The binder covered a surface of a MobA/MobL family protein from a Rickettsiaceae bacterium, made up of several β-strands and the helices beside them. This minibinder, 82 residues long, began with its first strand running between two target strands, a helix lying against a largely hydrophobic patch, and its last strand paired with the target's N-terminal strand.

Target sequence: MAIYSMNISMVKRSLGRNAVATSAYNSRSKLKLYFKNVKTGGKRQGRGYKIYDYRKRKGLTFSKIIAPENAPEWVYDREVLWNKCEEVELRHNSQTARKIMLALPIELSKEQNHQLIEEFSRKYLLTKGMVVDINVHYDNPGNPQEACKNNFNI

Starting binder: MRAILLLPDLNKDKGSSMTNFSIYLSIARVMARFLRQYRKDNGLSTAGYSDDEDDDSFPYTVEILDGSDDDDDTTYRFTFEL

This is the structural model for those sequences.
Amino acid sequence: MAIYSMNISMVKRSLGRNAVATSAYNSRSKLKLYFKNVKTGGKRQGRGYKIYDYRKRKGLTFSKIIAPENAPEWVYDREVLWNKCEEVELRHNSQTARKIMLALPIELSKEQNHQLIEEFSRKYLLTKGMVVDINVHYDNPGNPQEACKNNFNI
Amino acid sequence: MRAILLLPDLNKDKGSSMTNFSIYLSIARVMARFLRQYRKDNGLSTAGYSDDEDDDSFPYTVEILDGSDDDDDTTYRFTFEL
Repeated sequence: MAIYSMNISMVKRSLGRNAVATSAYNSRSKLKLYFKNVKTGGKRQGRGYKIYDYRKRKGLTFSKIIAPENAPEWVYDREVLWNKCEEVELRHNSQTARKIMLALPIELSKEQNHQLIEEFSRKYLLTKGMVVDINVHYDNPGNPQEACKNNFNI
Repeated sequence: MRAILLLPDLNKDKGSSMTNFSIYLSIARVMARFLRQYRKDNGLSTAGYSDDEDDDSFPYTVEILDGSDDDDDTTYRFTFEL
């Protein structure tokens, strides 16, 4: 018997979230979120940006952007993809991404689990025209036995 | 292991008649069926346990994880026994 769970939510600006930061965190990468081009006095300002750098975090086992065959090449650039998504939404409280988090079967190997999630994404998400930013992590990148050792030494 | 899928919200249509819950449930059901079939195809059923499952449906539970305020959007947690 195996128990499976899936959490689904939206990434919203009104909660102080954005898709660039979320993708950077999930992919353990450094990404820039560029401010929207806002005309000031009829001219565009130079673009400011904010850096989200999560490269020092551990636990990432697999990271891949997949897209339908006819997708433009820029979707495979994580920074371009998510900045474009943020730019397209003009409303301040816009939902810019959907986040699906699921536990993968513990009885499968790491390689089987990577294959499983990519196969699912291709079969059921890409066929609907979606682009998917896939990131797989150990549940706890630390050693569970080390947590027990800490309790033992007290 | 956990997988995190991040998808652009490309549906910019004005309010669809489908709710977020209905969309999310549809995704969760498809994934659960896929996982069950994947387990069967890889021989992960118990050895003496061959025909206790219904192919077309199986029960699930849903929890509403309301950690944020703001809009009416919520995090849904769907749980299945495979």

Every structure and outcome here was computed, and none was measured in a laboratory. Each design was compared with the parent sequence, the best one up to that point, and its edits were carried forward only where stated.

## Design 1: positions 8 and 30

Changing the binder's Pro8 to Leu and Val30 to Gln improved predicted binding. Proline has no amide hydrogen to donate, whereas Leu8 made a backbone hydrogen bond with target Val131 while still lying against Trp82 and Cys85. On the helix, Gln30 stayed beside target Tyr124 and added a hydrogen bond to Lys128. Either edit could have helped, and both entered the parent sequence.

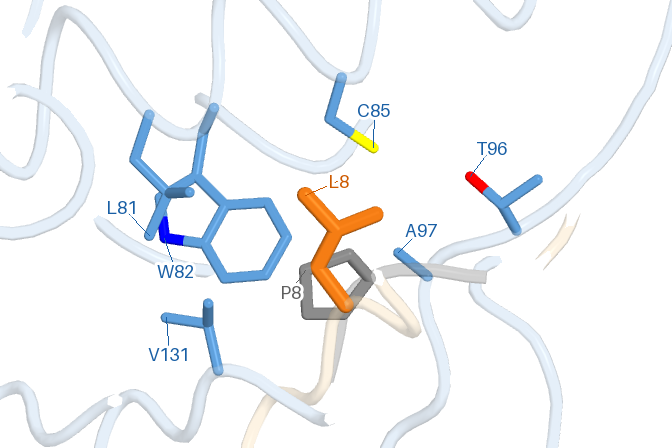
Pro8 to Leu near target Trp82, Cys85 and Val131, with the old side chain gray, the new one orange and target residues blue. These views use one predicted model apiece and draw its polar contacts as dashes; the text follows the consensus of the predictions, so the two can differ.

## Design 2: positions 5 and 7

With Leu5 to Phe and Leu7 to Lys, predicted binding was reduced. These first-strand leucines had made backbone hydrogen bonds to target Ile100 and Arg98 and nestled among hydrophobic residues such as Val132. Their replacements only grazed the target. Extra bulk, or a charge in nonpolar surroundings, may have unseated the strand.

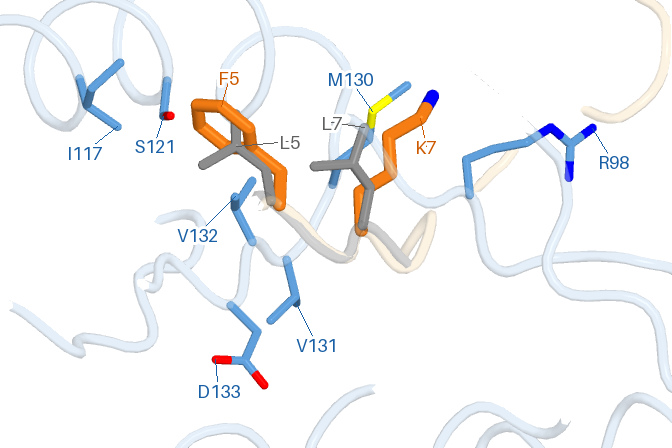
Leu5 to Phe and Leu7 to Lys, with target Arg98, Ile117, Met130 and Val132.

## Design 3: positions 4, 34, 38 and 74

Ile4 to Ser, Phe34 to His, Tyr38 to Arg and Thr74 to Ile together left predicted binding essentially unchanged. Ser4 kept its backbone bond to target Asn135 but lost Lys99 and Met101. On the helix, His34 traded contact with target Glu119 and Tyr124 for a hydrogen bond to the Leu116 backbone, and Arg38 formed a salt bridge with Glu119. Loop position 74 remained peripheral. Gains and losses may have cancelled.

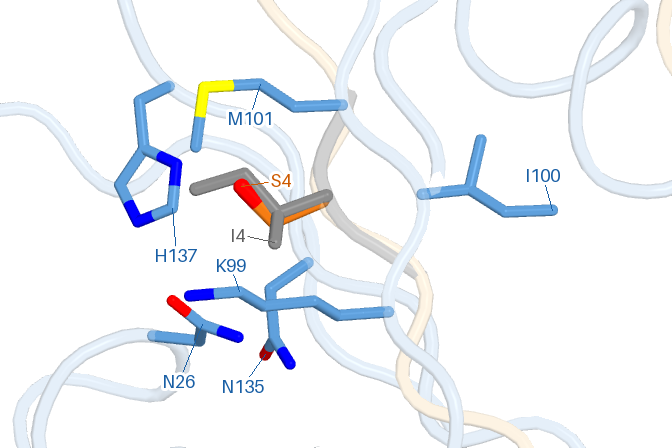
Ile4 to Ser, with target Asn26, Lys99, Met101 and Asn135.

## Design 4: positions 24, 30, 38 and 75

The combination of Tyr24 to Trp, Gln30 to Glu, Tyr38 to Arg and Thr75 to His reduced predicted binding. The larger Trp24 reached target Ile100 and Met130, and His75 hydrogen-bonded to Asn7. Glu30 bonded to target Tyr124 in place of Lys128, while Arg38 paired with Glu119 but left Leu108. These exchanges did not clearly explain the decline.

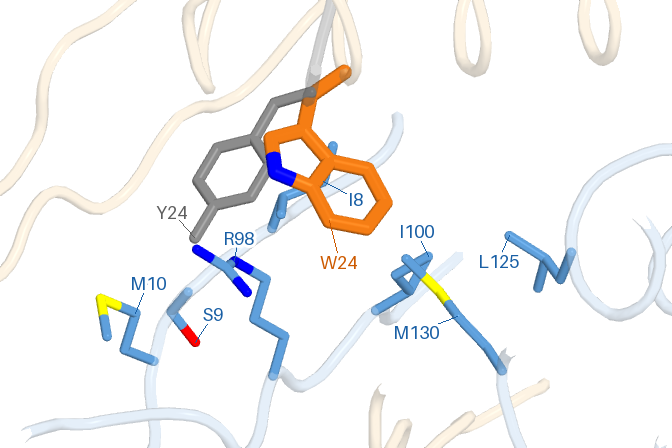
Tyr24 to Trp, with target Ile8, Arg98, Ile100 and Met130.

## Design 5: positions 6, 8, 39 and 78

After Leu6 to His, Leu8 to Val, Arg39 to Gln and Phe78 to Gln, predicted binding was greatly reduced. His6 and Val8 kept their backbone bonds but lost target Lys99 and Cys85, respectively. Gln39 made a hydrogen bond to target Glu107 where there had been a salt bridge. Gln78 lost both the backbone bond to target Met6 and the contact with Ile8, and binder Tyr76 also came unpaired. Loosening of the last strand was a plausible cause.

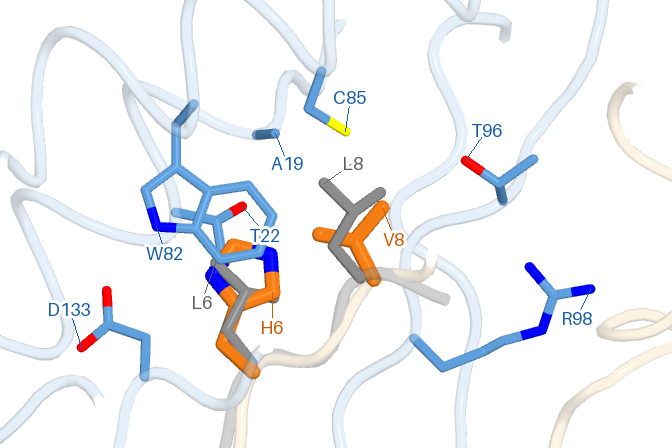
Leu6 to His and Leu8 to Val, with target Thr22, Trp82, Cys85 and Asp133.

## Design 6: position 4

Ile4 to Lys made no appreciable difference to predicted binding. The lysine retained the backbone bond to target Asn135 and still met Asn26 and Met101, exchanging Lys99 for His137. This strand position evidently had room for a charge.

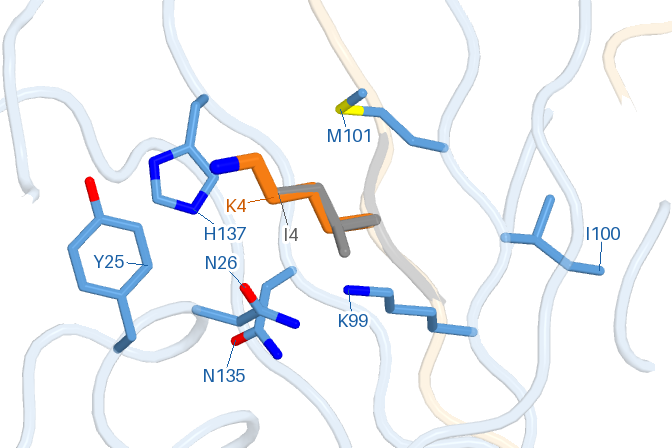
Ile4 to Lys, with target Asn26, Met101, Asn135 and His137.

## Design 7: positions 31 and 79

Met31 to Lys, paired with Thr79 to Tyr, sharply reduced predicted binding. Helix residue 31 lost target Tyr4 but stayed among Met6, Leu102 and Phe120, where burying a charge would be costly. On the last strand, Tyr79 replaced a hydrogen bond to target Ser5 with packing against Ile3 and Ser5. The buried lysine was the likelier cause, though it was not tested alone.

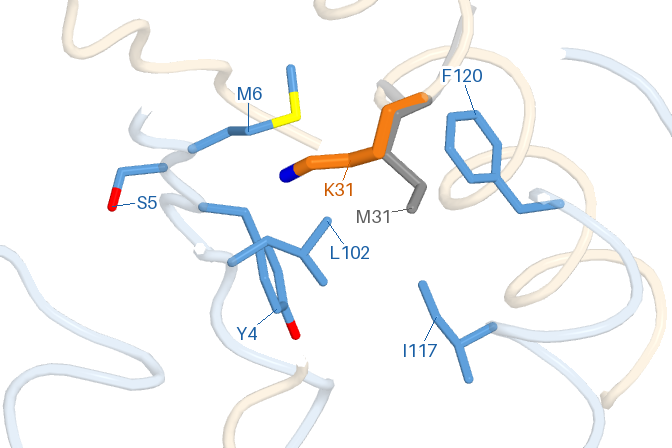
Met31 to Lys, with target Tyr4, Met6, Leu102 and Phe120.

## Design 8: position 4

With Ile4 to Thr, predicted binding held steady. The smaller side chain lost target Met101 but kept Asn26, Lys99 and the backbone bond to Asn135. Together with the serine and lysine variants, this suggested that the backbone mattered most here.

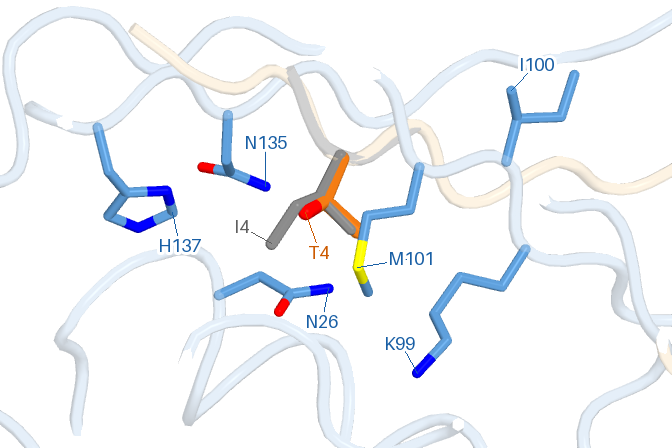
Ile4 to Thr, with target Asn26, Lys99, Met101 and Asn135.

## Design 9: positions 36 and 74

Arg36 to Trp and Thr74 to Arg improved predicted binding, and both were carried forward. Helix position 36 had no lasting contact with the target before or after, and position 74 only brushed it. Binder Arg39 gained a hydrogen bond to target Tyr4, and binder Ser45 one to the Met1 backbone, so the benefit may have been indirect.

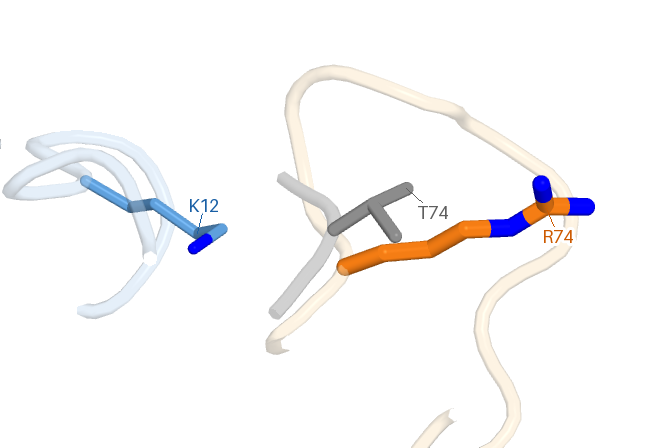
Thr74 to Arg, with target Lys12.

## Design 10: positions 3, 12, 30 and 75

When Ala3 to Ser, Lys12 to Ile, Gln30 to Tyr and Thr75 to Gln were combined, predicted binding was reduced. Ser3 kept alanine's contacts but put a hydroxyl against the nonpolar target residues Leu104 and Ile117. Tyr30 touched target Lys128 without the former hydrogen bond. Either could have been unfavorable, whereas Ile12 made only glancing contact and Gln75 stayed on target Ser9.

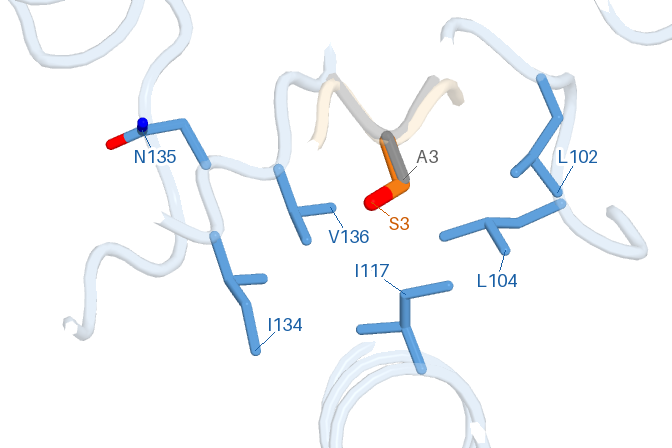
Ala3 to Ser, with target Leu102, Leu104 and Ile117.

## Design 11: positions 14 and 80

Lys14 to Phe with Phe80 to His also reduced predicted binding. Phe14, in a loop, gained contact with target Met130, and His80 preserved the backbone bond to target Tyr4. Elsewhere, binder Arg39 let go of Tyr4 and binder Leu44 of Glu107. The more polar ring at position 80 may have disturbed this corner.

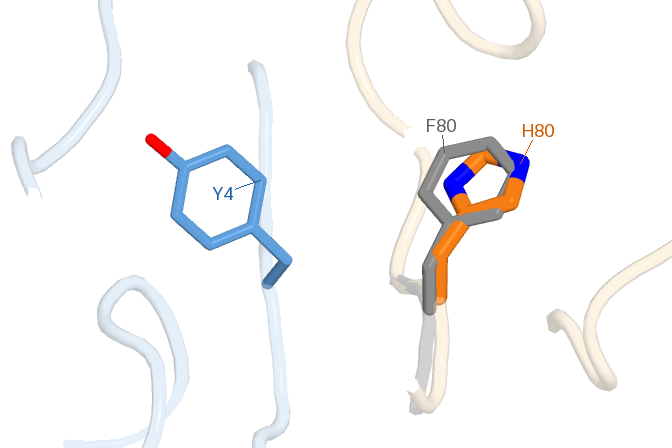
Phe80 to His, with target Tyr4.

## Design 12: position 10

Leu10 to Met left predicted binding about level. This loop residue kept its backbone bond to target Gly129 and its contact with Val131, adding only some packing against Gly129. The two similarly sized hydrophobic side chains appeared interchangeable.

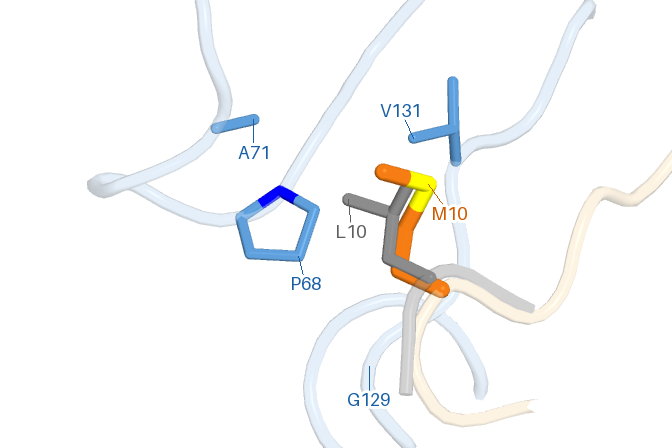
Leu10 to Met, with target Ala71, Gly129 and Val131.

## Design 13: positions 30, 74, 76 and 82

Gln30 to Asn, Arg74 to Gly, Tyr76 to Leu and Leu82 to Gln brought a large reduction in predicted binding. The shorter Asn30 no longer bonded to target Lys128. Gly74 remained marginal, and Leu76 kept its backbone bond to target Ile8. Terminal Gln82 lost both the backbone bond to target Ala2 and the packing against Tyr4, suggesting that the end of the strand had frayed.

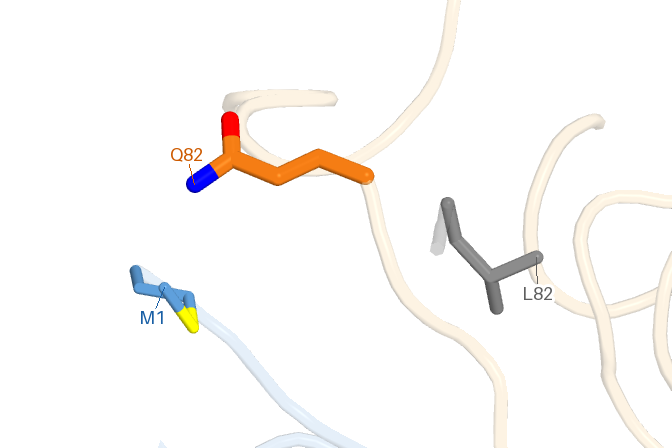
Leu82 to Gln near target Met1, with the old binder laid onto the new pose.

## Design 14: position 73

Asp73 to Arg alone greatly reduced predicted binding. The loop aspartate had made a backbone hydrogen bond with target Lys12, but the arginine found no stable partner. Binder Thr75 also left target Ser9, and binder Tyr76 lost its pairing with Ile8. A positive charge near target Lys12 and Arg17 may have pushed the loop away, taking the start of the strand with it.

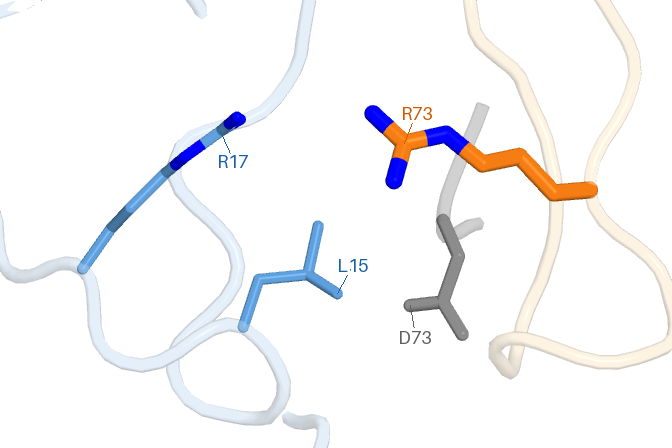
Asp73 to Arg near target Leu15 and Arg17, with the old binder laid onto the new pose.

## Design 15: position 82

Leu82 to Val improved predicted binding and joined the parent sequence. Valine kept the backbone bond to target Ala2 and the contact with Tyr4. Binder Phe80 now also leaned on Tyr4, and binder Asp73 switched to a salt bridge with target Lys12. A β-branched hydrophobic residue favors extended backbone and may have steadied the strand's end.

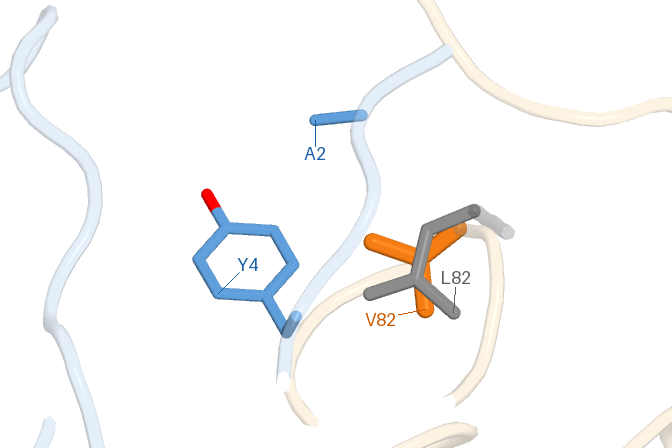
Leu82 to Val, with target Ala2 and Tyr4.

## Design 16: positions 24, 31, 73 and 78

With Tyr24 to Lys, Met31 to Thr, Asp73 to Gln and Phe78 to Ser, predicted binding was heavily reduced. Lys24 lost target Arg98, and the short Thr31 no longer reached Leu102. Gln73 gave up the salt bridge to target Lys12, while Ser78 detached from Met6 and Ile8. Positions 31, 73 and 78 had each been altered in an earlier steep decline, and any of them could have contributed.

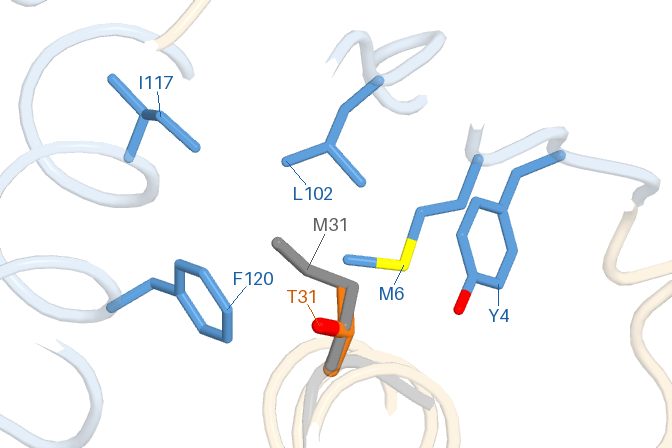
Met31 to Thr, with target Met6, Leu102 and Phe120.

## Design 17: position 24

Tyr24 to Thr left predicted binding much as it was. Threonine still touched target Ile8 but lost Arg98, which binder Ile23 now contacted. The aromatic ring seemed dispensable.

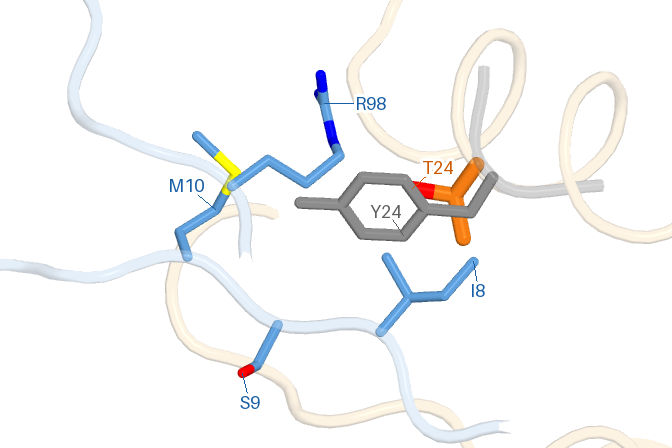
Tyr24 to Thr, with target Ile8 and Arg98.

## Design 18: positions 15, 24, 38 and 46

Gly15 to Phe, Tyr24 to Thr, Tyr38 to Phe and Thr46 to Val improved predicted binding, and all were kept. Phe38 lay against target Leu108 and Leu116 as tyrosine had, and these nonpolar neighbors may have suited a ring without a hydroxyl. Thr24 again touched only target Ile8, and loop residues Phe15 and Val46 had no persistent target contact. Because Tyr24 to Thr had been neutral alone, the gain probably involved the other edits, but the contacts did not show which.

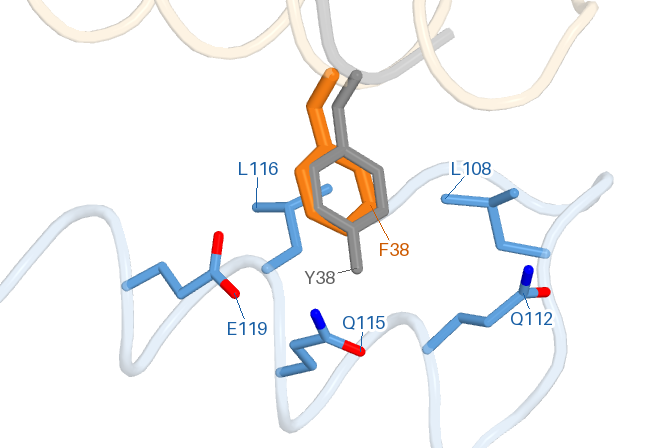
Tyr38 to Phe, with target Leu108, Leu116 and Glu119.

## The resulting binder

Design 18 was the best overall, with a confidently modelled interface and predicted binding greatly improved over the start.

Final binder: MRAILLLLDLNKDKFSSMTNFSITLSIARQMARFLWQFRKDNGLSVAGYSDDEDDDSFPYTVEILDGSDDDDDRTYRFTFEV

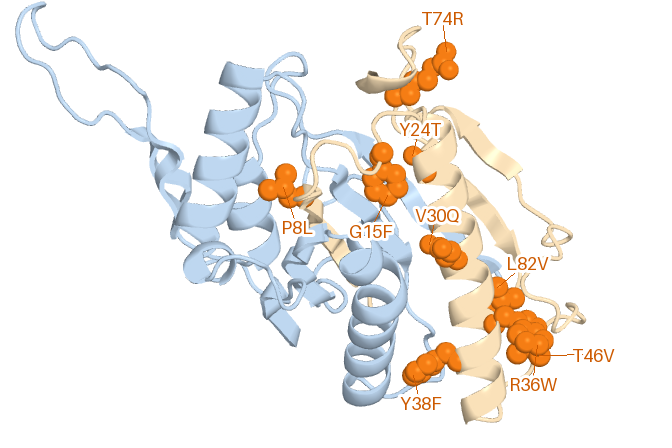
The final complex, with the target pale blue, the binder pale orange and side chains that differ from the start shown as orange spheres.

The predictions favored a binder that paired its backbone with the target along both terminal strands. In the first strand, that meant Ala3 and leucines at positions 5 to 8, with room for polar or charged side chains at position 4. In the last, it meant Phe78, Phe80 and a hydrophobic terminal residue, with Val82 preferred to leucine. The favored helix presented nonpolar Met31, Phe34, Leu35 and Phe38 to the patch around target Leu102, Leu116 and Phe120, although polar replacements at 34 and 38 were tolerated in one combination. Around the edges, binder Gln30, Arg39 and Asp73 complemented target Lys128, Glu107 and Lys12.

The clearest thing to avoid was arginine at binder position 73. The predictions also disfavored designs with extra bulk at position 5, lysine at 7 or 31, or polar residues at 3, 6, 31, 78, 80 or 82, though these edits were only seen in combination with others.